A methionine in a loop of RAD50-interacting protein 1 from Aphidini marks this site, lying against both CDR1 and CDR3 of the starting nanobody. Nearby, the target presents acidic side chains to the binder's arginines. All structures here are computed, as is every verdict on whether a mutation helps, hurts or leaves binding alone.

Target sequence: MIKIFSNWIHVNLKIKYIFFRWHIMESLVDENKYSITDSGWMMYETLTENLNTLNKSLPASLFNKCWPILATKMSTFLFNDILLANMFNRGGAQHLLCDIRYKLLPIFSKYTVKPSIYIERLLEACRVLNYEPNFKPVTLKRNEISEILLHRIEHGNMLELE

Starting nanobody: QVQLVESGGGLVQAGGSLRLSCAASGREARRFPLGWFRQAPGKEREFVAAIRRTGGITYYADSVKGRFTISRDNAKNTVYLQMNSLKPEDTAVYYCAALYRAYSSDILPEDVAYWGQGTQVTVSS

Modelled complex:
Amino acid sequence: MIKIFSNWIHVNLKIKYIFFRWHIMESLVDENKYSITDSGWMMYETLTENLNTLNKSLPASLFNKCWPILATKMSTFLFNDILLANMFNRGGAQHLLCDIRYKLLPIFSKYTVKPSIYIERLLEACRVLNYEPNFKPVTLKRNEISEILLHRIEHGNMLELE
Amino acid sequence: QVQLVESGGGLVQAGGSLRLSCAASGREARRFPLGWFRQAPGKEREFVAAIRRTGGITYYADSVKGRFTISRDNAKNTVYLQMNSLKPEDTAVYYCAALYRAYSSDILPEDVAYWGQGTQVTVSS
């Protein structure tokens, strides 16, 4: 079961976020204009549908063990293979944080009143990447914060692309 | 801005080894994943290897797996390509690259932020 979920995540990720160009995204004027792009939406829709199907198909005790494992695997992938694998301009950093807040978290809100607990390190990392004012991370070590910040590009670099 | 300067190219017999070096400089040089591309005469540039800034995470083209090893010295901002068991088809100009992303071996020239000038590697039979 967990291996099936791991394989599903791996296959879907080849089609979705790995082709995103996080270093050249347009900055968001405000979050009301946020929309998930075509390459991102399929992953979150597939995850939503698969979780709904499992919830209906499994005994409650087994489902309650499964969905937190999937949340952790998704969080680990987004942290290690998206955030730490890419350079981000301001727009890219904004987009990733918005995807976490407005697409990923609501998926798990159906199953817990505190979905952020299961992805706390990822959420903190995205807020660090966005230079959120007055934010003090509690789950990230000092060296992790320093590493995350190196993935942010200064604004001048985004004009070097064709 | 980032400048990349390659060294270590040359002529070597098949089965031999070479070690390429690339020194990265500039105020943003530390931020980037680093890698190597190569271009044989009449062919397009192709990905060879990449290494992330931390964690020792590396990626290789299938044609070089098991023969080439990429490594990085972050204190010197220098990336190395150890090339063993060289074949005539490895003959190319090798380019150092600073990358916008490094998550798999599917790295394209459009993922490159900065290129080096290249160093020639020639493998004779």

That methionine is target M87. Numbering runs sequentially along each chain, without an antibody scheme.

## Candidate 1: Y100W/R101K

Where Y100W/R101K is made in CDR3, predicted affinity climbs. W100 keeps the tyrosine's packing on target H23, M87 and I153, adds a hydrogen bond to H23 and reaches G156 and N157. K101 still bonds to the backbone of target I18 and adds that of F20, although binder D111 loses its salt bridge to target R21. Either mutation could be responsible, and both carry forward.

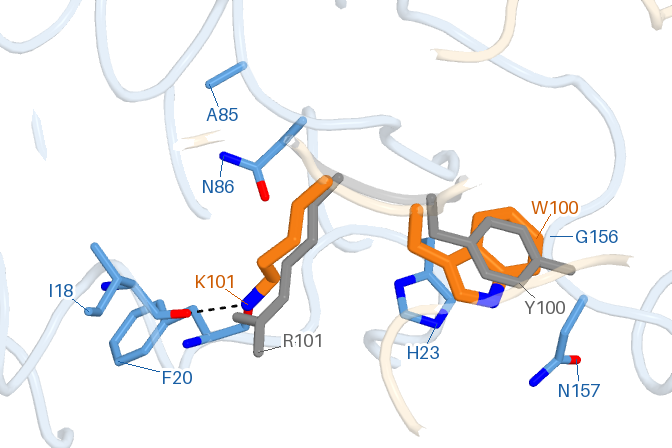
Y100W/R101K near target I18, F20, H23 and N157, with old side chains gray, new ones orange and target residues blue. Only one of the repeated predictions is pictured each time, with dashes for its possible hydrogen bonds; the text counts only contacts that most of the models share.

## Candidate 2: W100R

Judged against the best design so far, W100R confers greatly diminished predicted binding. No reliable bound arrangement emerges. A flexible, charged arginine is probably a poor substitute for a broad ring against target H23, M87 and I153, so W100 stays.

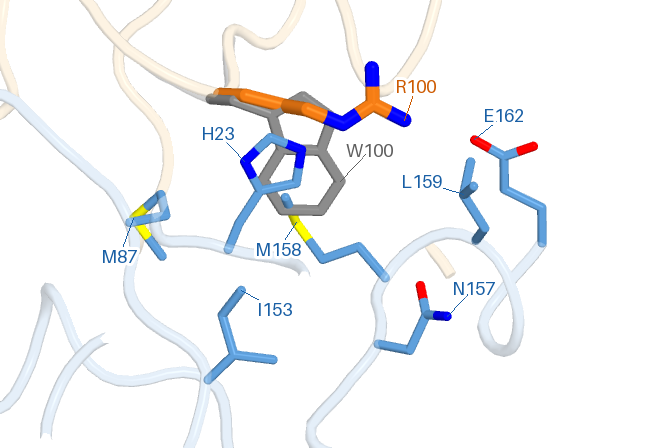
W100R with target H23, M87, I153 and N157.

## Candidate 3: E28M/F32I

The CDR1 pair E28M/F32I weakens predicted affinity and is dropped. M28 packs on target I153, which the glutamate only grazed, but I32 nearly loses target M87, and binder R31 loses its bond to the backbone of target L149. Isoleucine may lack the reach of the phenylalanine ring.

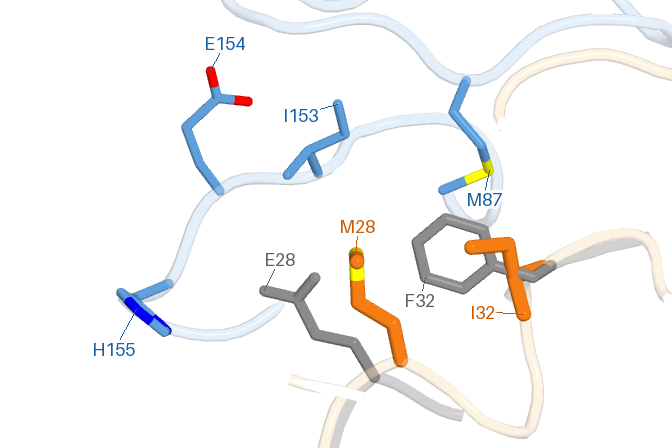
E28M/F32I with target M87, I153 and E154.

## Candidate 4: E28Q/P33W

Much weaker binding is computed for E28Q/P33W, which is set aside. Q28 meets target M158, and W33 spreads from target M87 onto A85, N86 and H151. Other contacts shift: binder F32 comes off M87, and binder R31 trades packing on target L150 for M87. The bulky tryptophan may gain its contacts by displacing its neighbours.

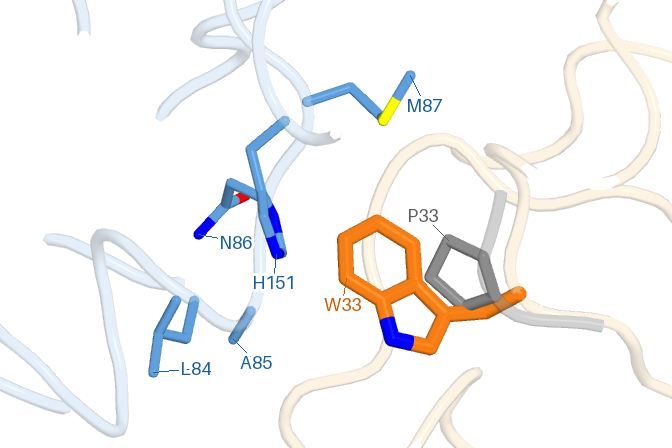
P33W with target A85, N86, M87 and H151.

## Candidate 5: K101E

If K101E is introduced, binding is expected to weaken sharply. The model cannot place this binder with confidence. Lysine donates hydrogen bonds to the backbone of target I18 and F20, whereas glutamate would likely face those carbonyl oxygens with a negative charge and nothing to donate. K101 remains.

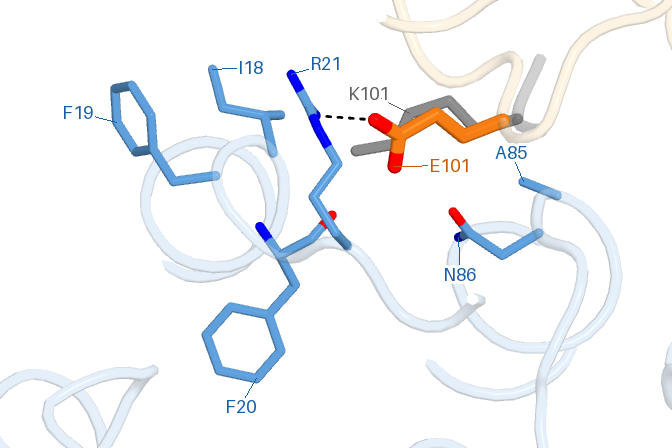
K101E with target I18, F20 and N86.

## Candidate 6: T54V/W100Y

With T54V/W100Y, predicted affinity slips, and neither is kept. In CDR2, V54 still packs on target E147 but lacks threonine's hydroxyl to bond with it. Y100 gives up the hydrogen bond to target H23 and the reach to G156 and N157. Either loss could explain the decline.

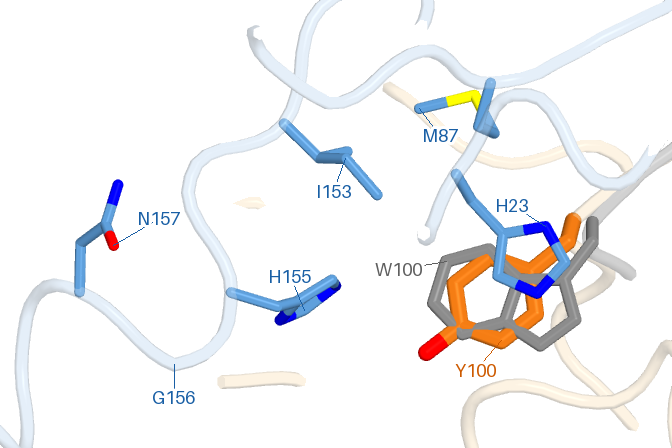
W100Y with target H23, M87, I153 and N157.

## Candidate 7: T54H/W100F

Compared with the best design so far, T54H/W100F confers diminished predicted binding and is dropped. H54 preserves the bond and packing with target E147. F100 loses the hydrogen bond to target H23 and the packing on M87 and I153. The smaller ring is the likelier cause, though it is not tested alone.

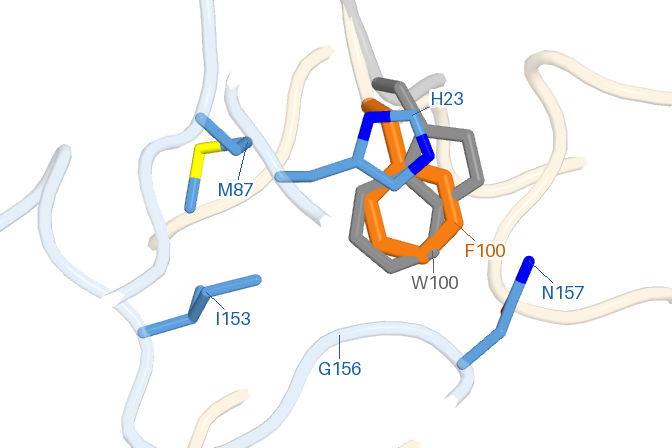
W100F with target H23, M87, I153 and N157.

## Candidate 8: R53K/D106S

R53K/D106S lowers modelled affinity and goes no further. K53 stays on target L150 but exchanges arginine's salt bridge with E147 for a hydrogen bond to H151. Binder position 106 has no lasting target contact either way. The lost bridge plausibly outweighs the gains, which include bonds from binder R31 to target L150 and E154.

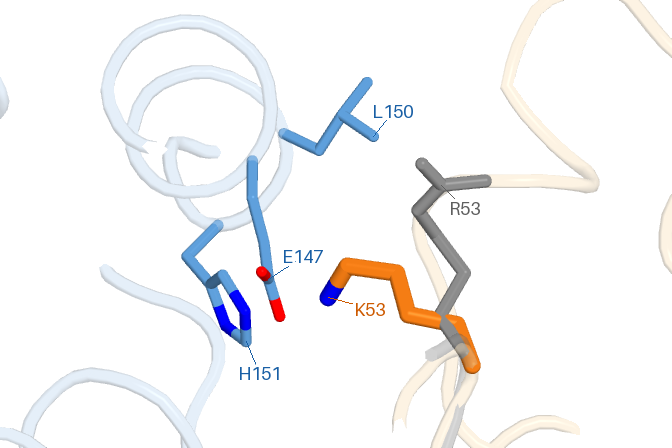
R53K with target E147, L150 and H151.

## Candidate 9: Y103M

Tighter binding is computed for Y103M in CDR3, making this the best design so far. The tyrosine packed on target K14, I18, F77, D81 and A85. Methionine touches less, keeping I18 and adding a backbone hydrogen bond to K14. Perhaps its flexible side chain lets the loop settle better against that helix.

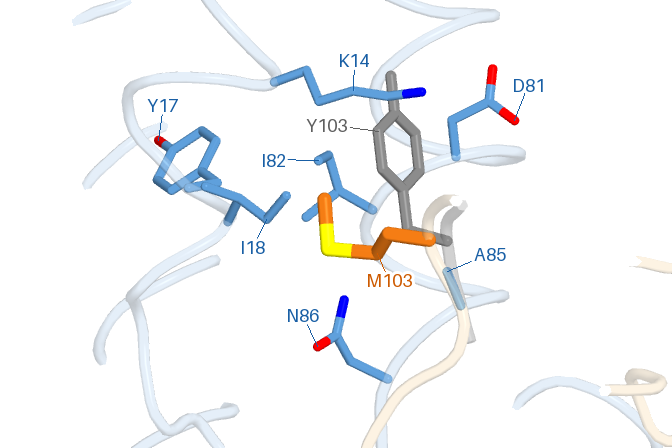
Y103M with target K14, I18, D81 and A85.

## Candidate 10: K101L/M103Y

If K101L/M103Y is introduced, binding is predicted to fall steeply, so it is discarded. L101 packs on target R21 and N86, but its side chain cannot bond to the I18 and F20 backbone. Y103 loses the bond to target K14. The binder's R52 and W100 also lose their polar links to target D81 and H23, respectively, suggesting a wider disturbance that a restored bridge to target R21 cannot offset.

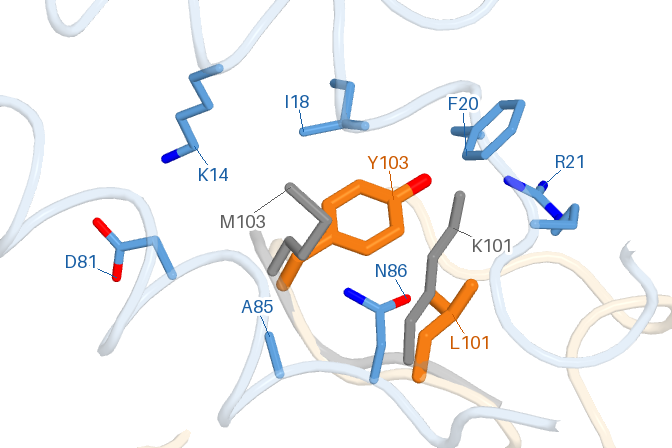
K101L/M103Y with target K14, I18, F20 and N86.

## Candidate 11: R31I/R52M

Where R31I/R52M is made, predicted affinity plunges, with no dependable pose. R31 in CDR1 bonded to the backbone of target L149 and R152 and paired with E154. R52 in CDR2 bonded to the backbone of target N80 and paired with D81. Hydrophobic side chains can supply none of this. Both arginines stay, their separate contributions unresolved.

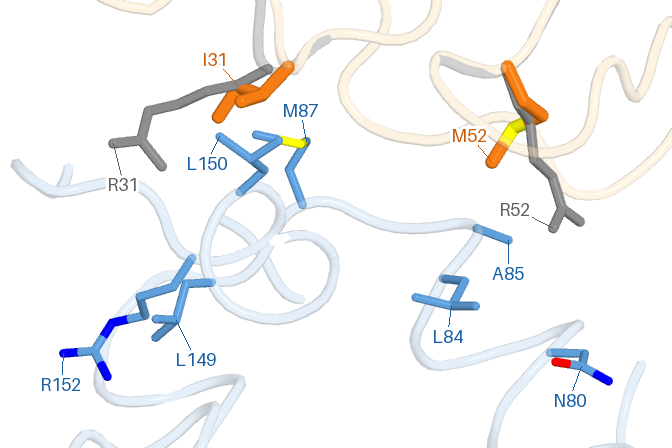
R31I/R52M laid onto the earlier design's pose, with target N80, L149 and R152.

## Candidate 12: E28D/L108K

Relative to the best design so far, E28D/L108K confers improved predicted binding, and both carry forward. E28 sat near the like-charged target E154, and the shorter aspartate may ease that repulsion. Neither D28 nor K108 in CDR3 holds a steady contact, so no new bond explains the gain, and the credit cannot be divided.

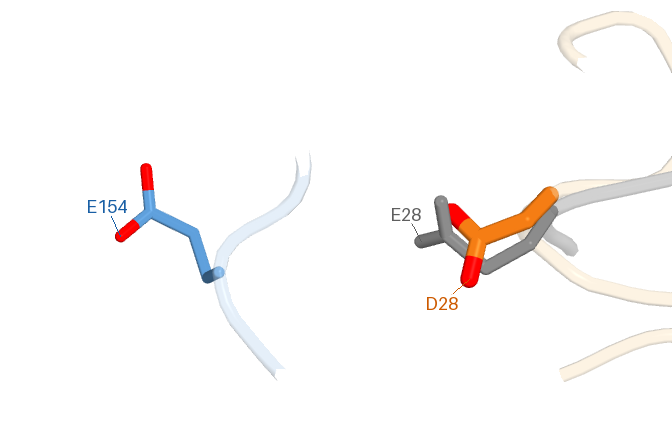
E28D with target E154.

## Candidate 13: W100Y/M103Y

W100Y/M103Y greatly weakens predicted affinity and is not adopted. Y100 loses the hydrogen bond to target H23 and the packing on M87. Y103 leaves target K14, bonding instead to the I18 backbone, and binder R52 loses its salt bridge to target D81. The result fits the earlier preference for methionine, though both reversions may contribute.

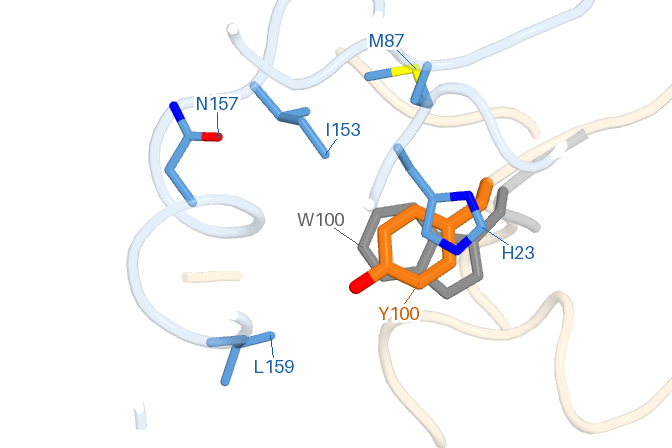
W100Y with target H23, M87 and I153.

## Candidate 14: R52Y

Far weaker binding is computed for R52Y, and no convincing complex forms. Tyrosine cannot replace the salt bridge to target D81, and its rigid ring may fit poorly beside N80 and A85. This single mutation shows that R52 matters in its own right, and the arginine stays.

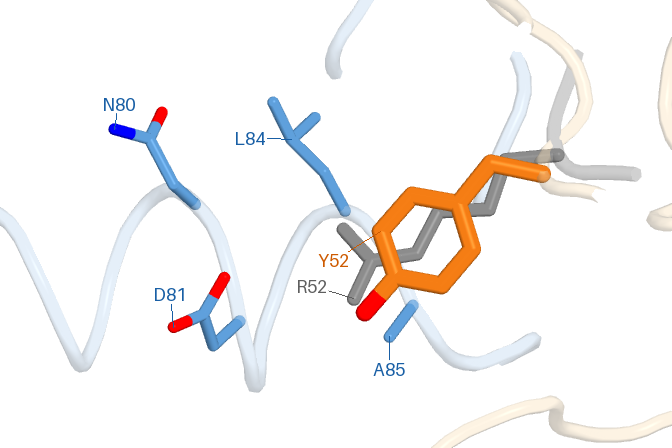
R52Y with target N80, D81 and A85.

## Candidate 15: W100Q/K101N

If W100Q/K101N is introduced, binding is expected to drop heavily, so it is left behind. Q100 keeps its backbone bond with target M87 but packs only on H23. N101 still touches target N86, yet seems too short to bond with the I18 and F20 backbone. Polarity alone apparently replaces neither the ring's surface nor lysine's reach.

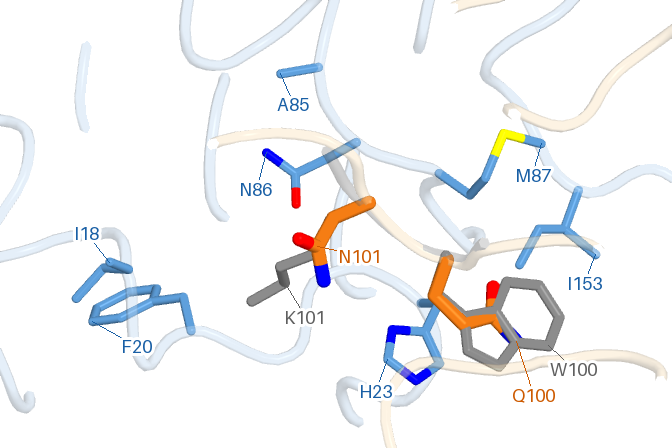
W100Q/K101N with target I18, F20, H23 and M87.

## Candidate 16: R52Y/A102I

With R52Y/A102I, predicted affinity falls a long way, and the pair is discarded. The binder has no trustworthy placement. A102 shares a backbone hydrogen bond with target A85, where a branched side chain might crowd it. However, R52Y alone has the same effect, so this says little about isoleucine.

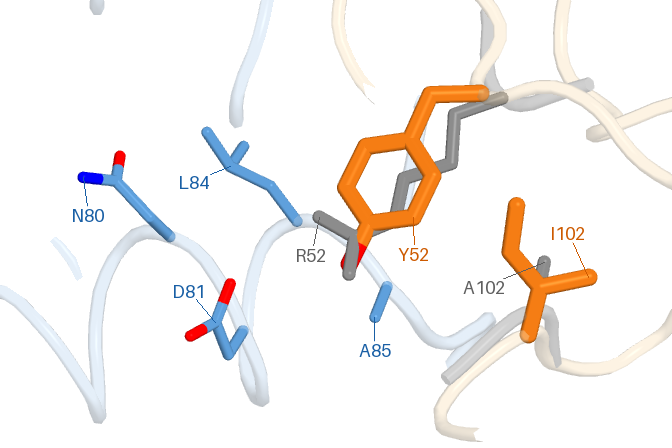
R52Y/A102I with target N80, D81, L84 and A85.

## Candidate 17: M103P

Against the best design so far, M103P confers much diminished predicted binding, with no secure pose. Proline has no backbone NH and restricts the loop's shape, which could disrupt the bond to target K14. It also lacks methionine's reach toward K14 and I18. M103 stays.

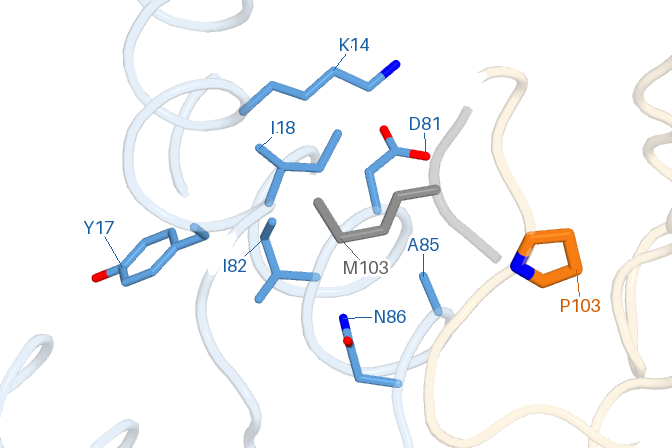
M103P laid onto the earlier design's pose, with target K14, Y17 and I18.

## What the target wants

The best design overall is candidate 12, carrying E28D/Y100W/R101K/Y103M/L108K. Its interface is modelled with confidence, and it is predicted to bind far better than the start.

Final sequence: QVQLVESGGGLVQAGGSLRLSCAASGRDARRFPLGWFRQAPGKEREFVAAIRRTGGITYYADSVKGRFTISRDNAKNTVYLQMNSLKPEDTAVYYCAALWKAMSSDIKPEDVAYWGQGTQVTVSS

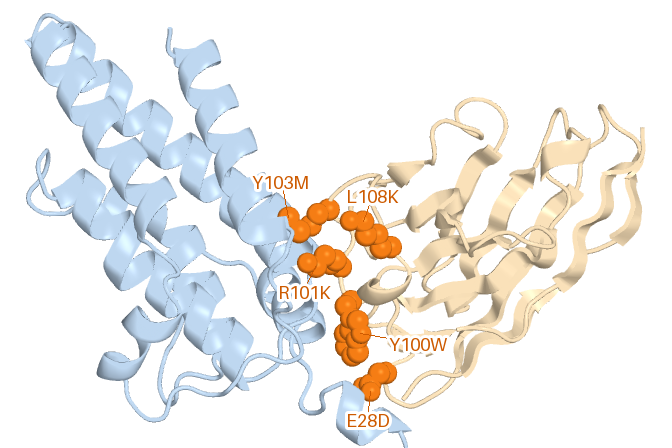
The final complex, target pale blue and binder pale orange, with side chains that differ from the start as orange spheres.

In CDR3, the predictions favor a large aromatic hydrogen bond donor, W100, against target H23, M87 and I153. Next come a long, positive K101 for the backbone of target I18 and F20, and a flexible M103 against target K14 and I18. Backbone bonds from binder positions 100 and 102 to target M87 and A85 hold this stretch in place.

In CDR2, they favor R52 for target D81 and N80 and, with less direct evidence, R53 and a hydrogen bond donor at 54 for target E147. In CDR1, the favored design keeps R31 for the backbone of target L149 and R152, with F32 and a compact P33 on target M87.

The predictions argue against arginine at binder position 100, glutamate at 101, tyrosine at 52, and proline or tyrosine at 103. Paired mutations also caution against smaller side chains at 100, bulk at 33 and glutamate at 28 beside target E154. Extra packing is a poor trade here when it costs the established polar contacts.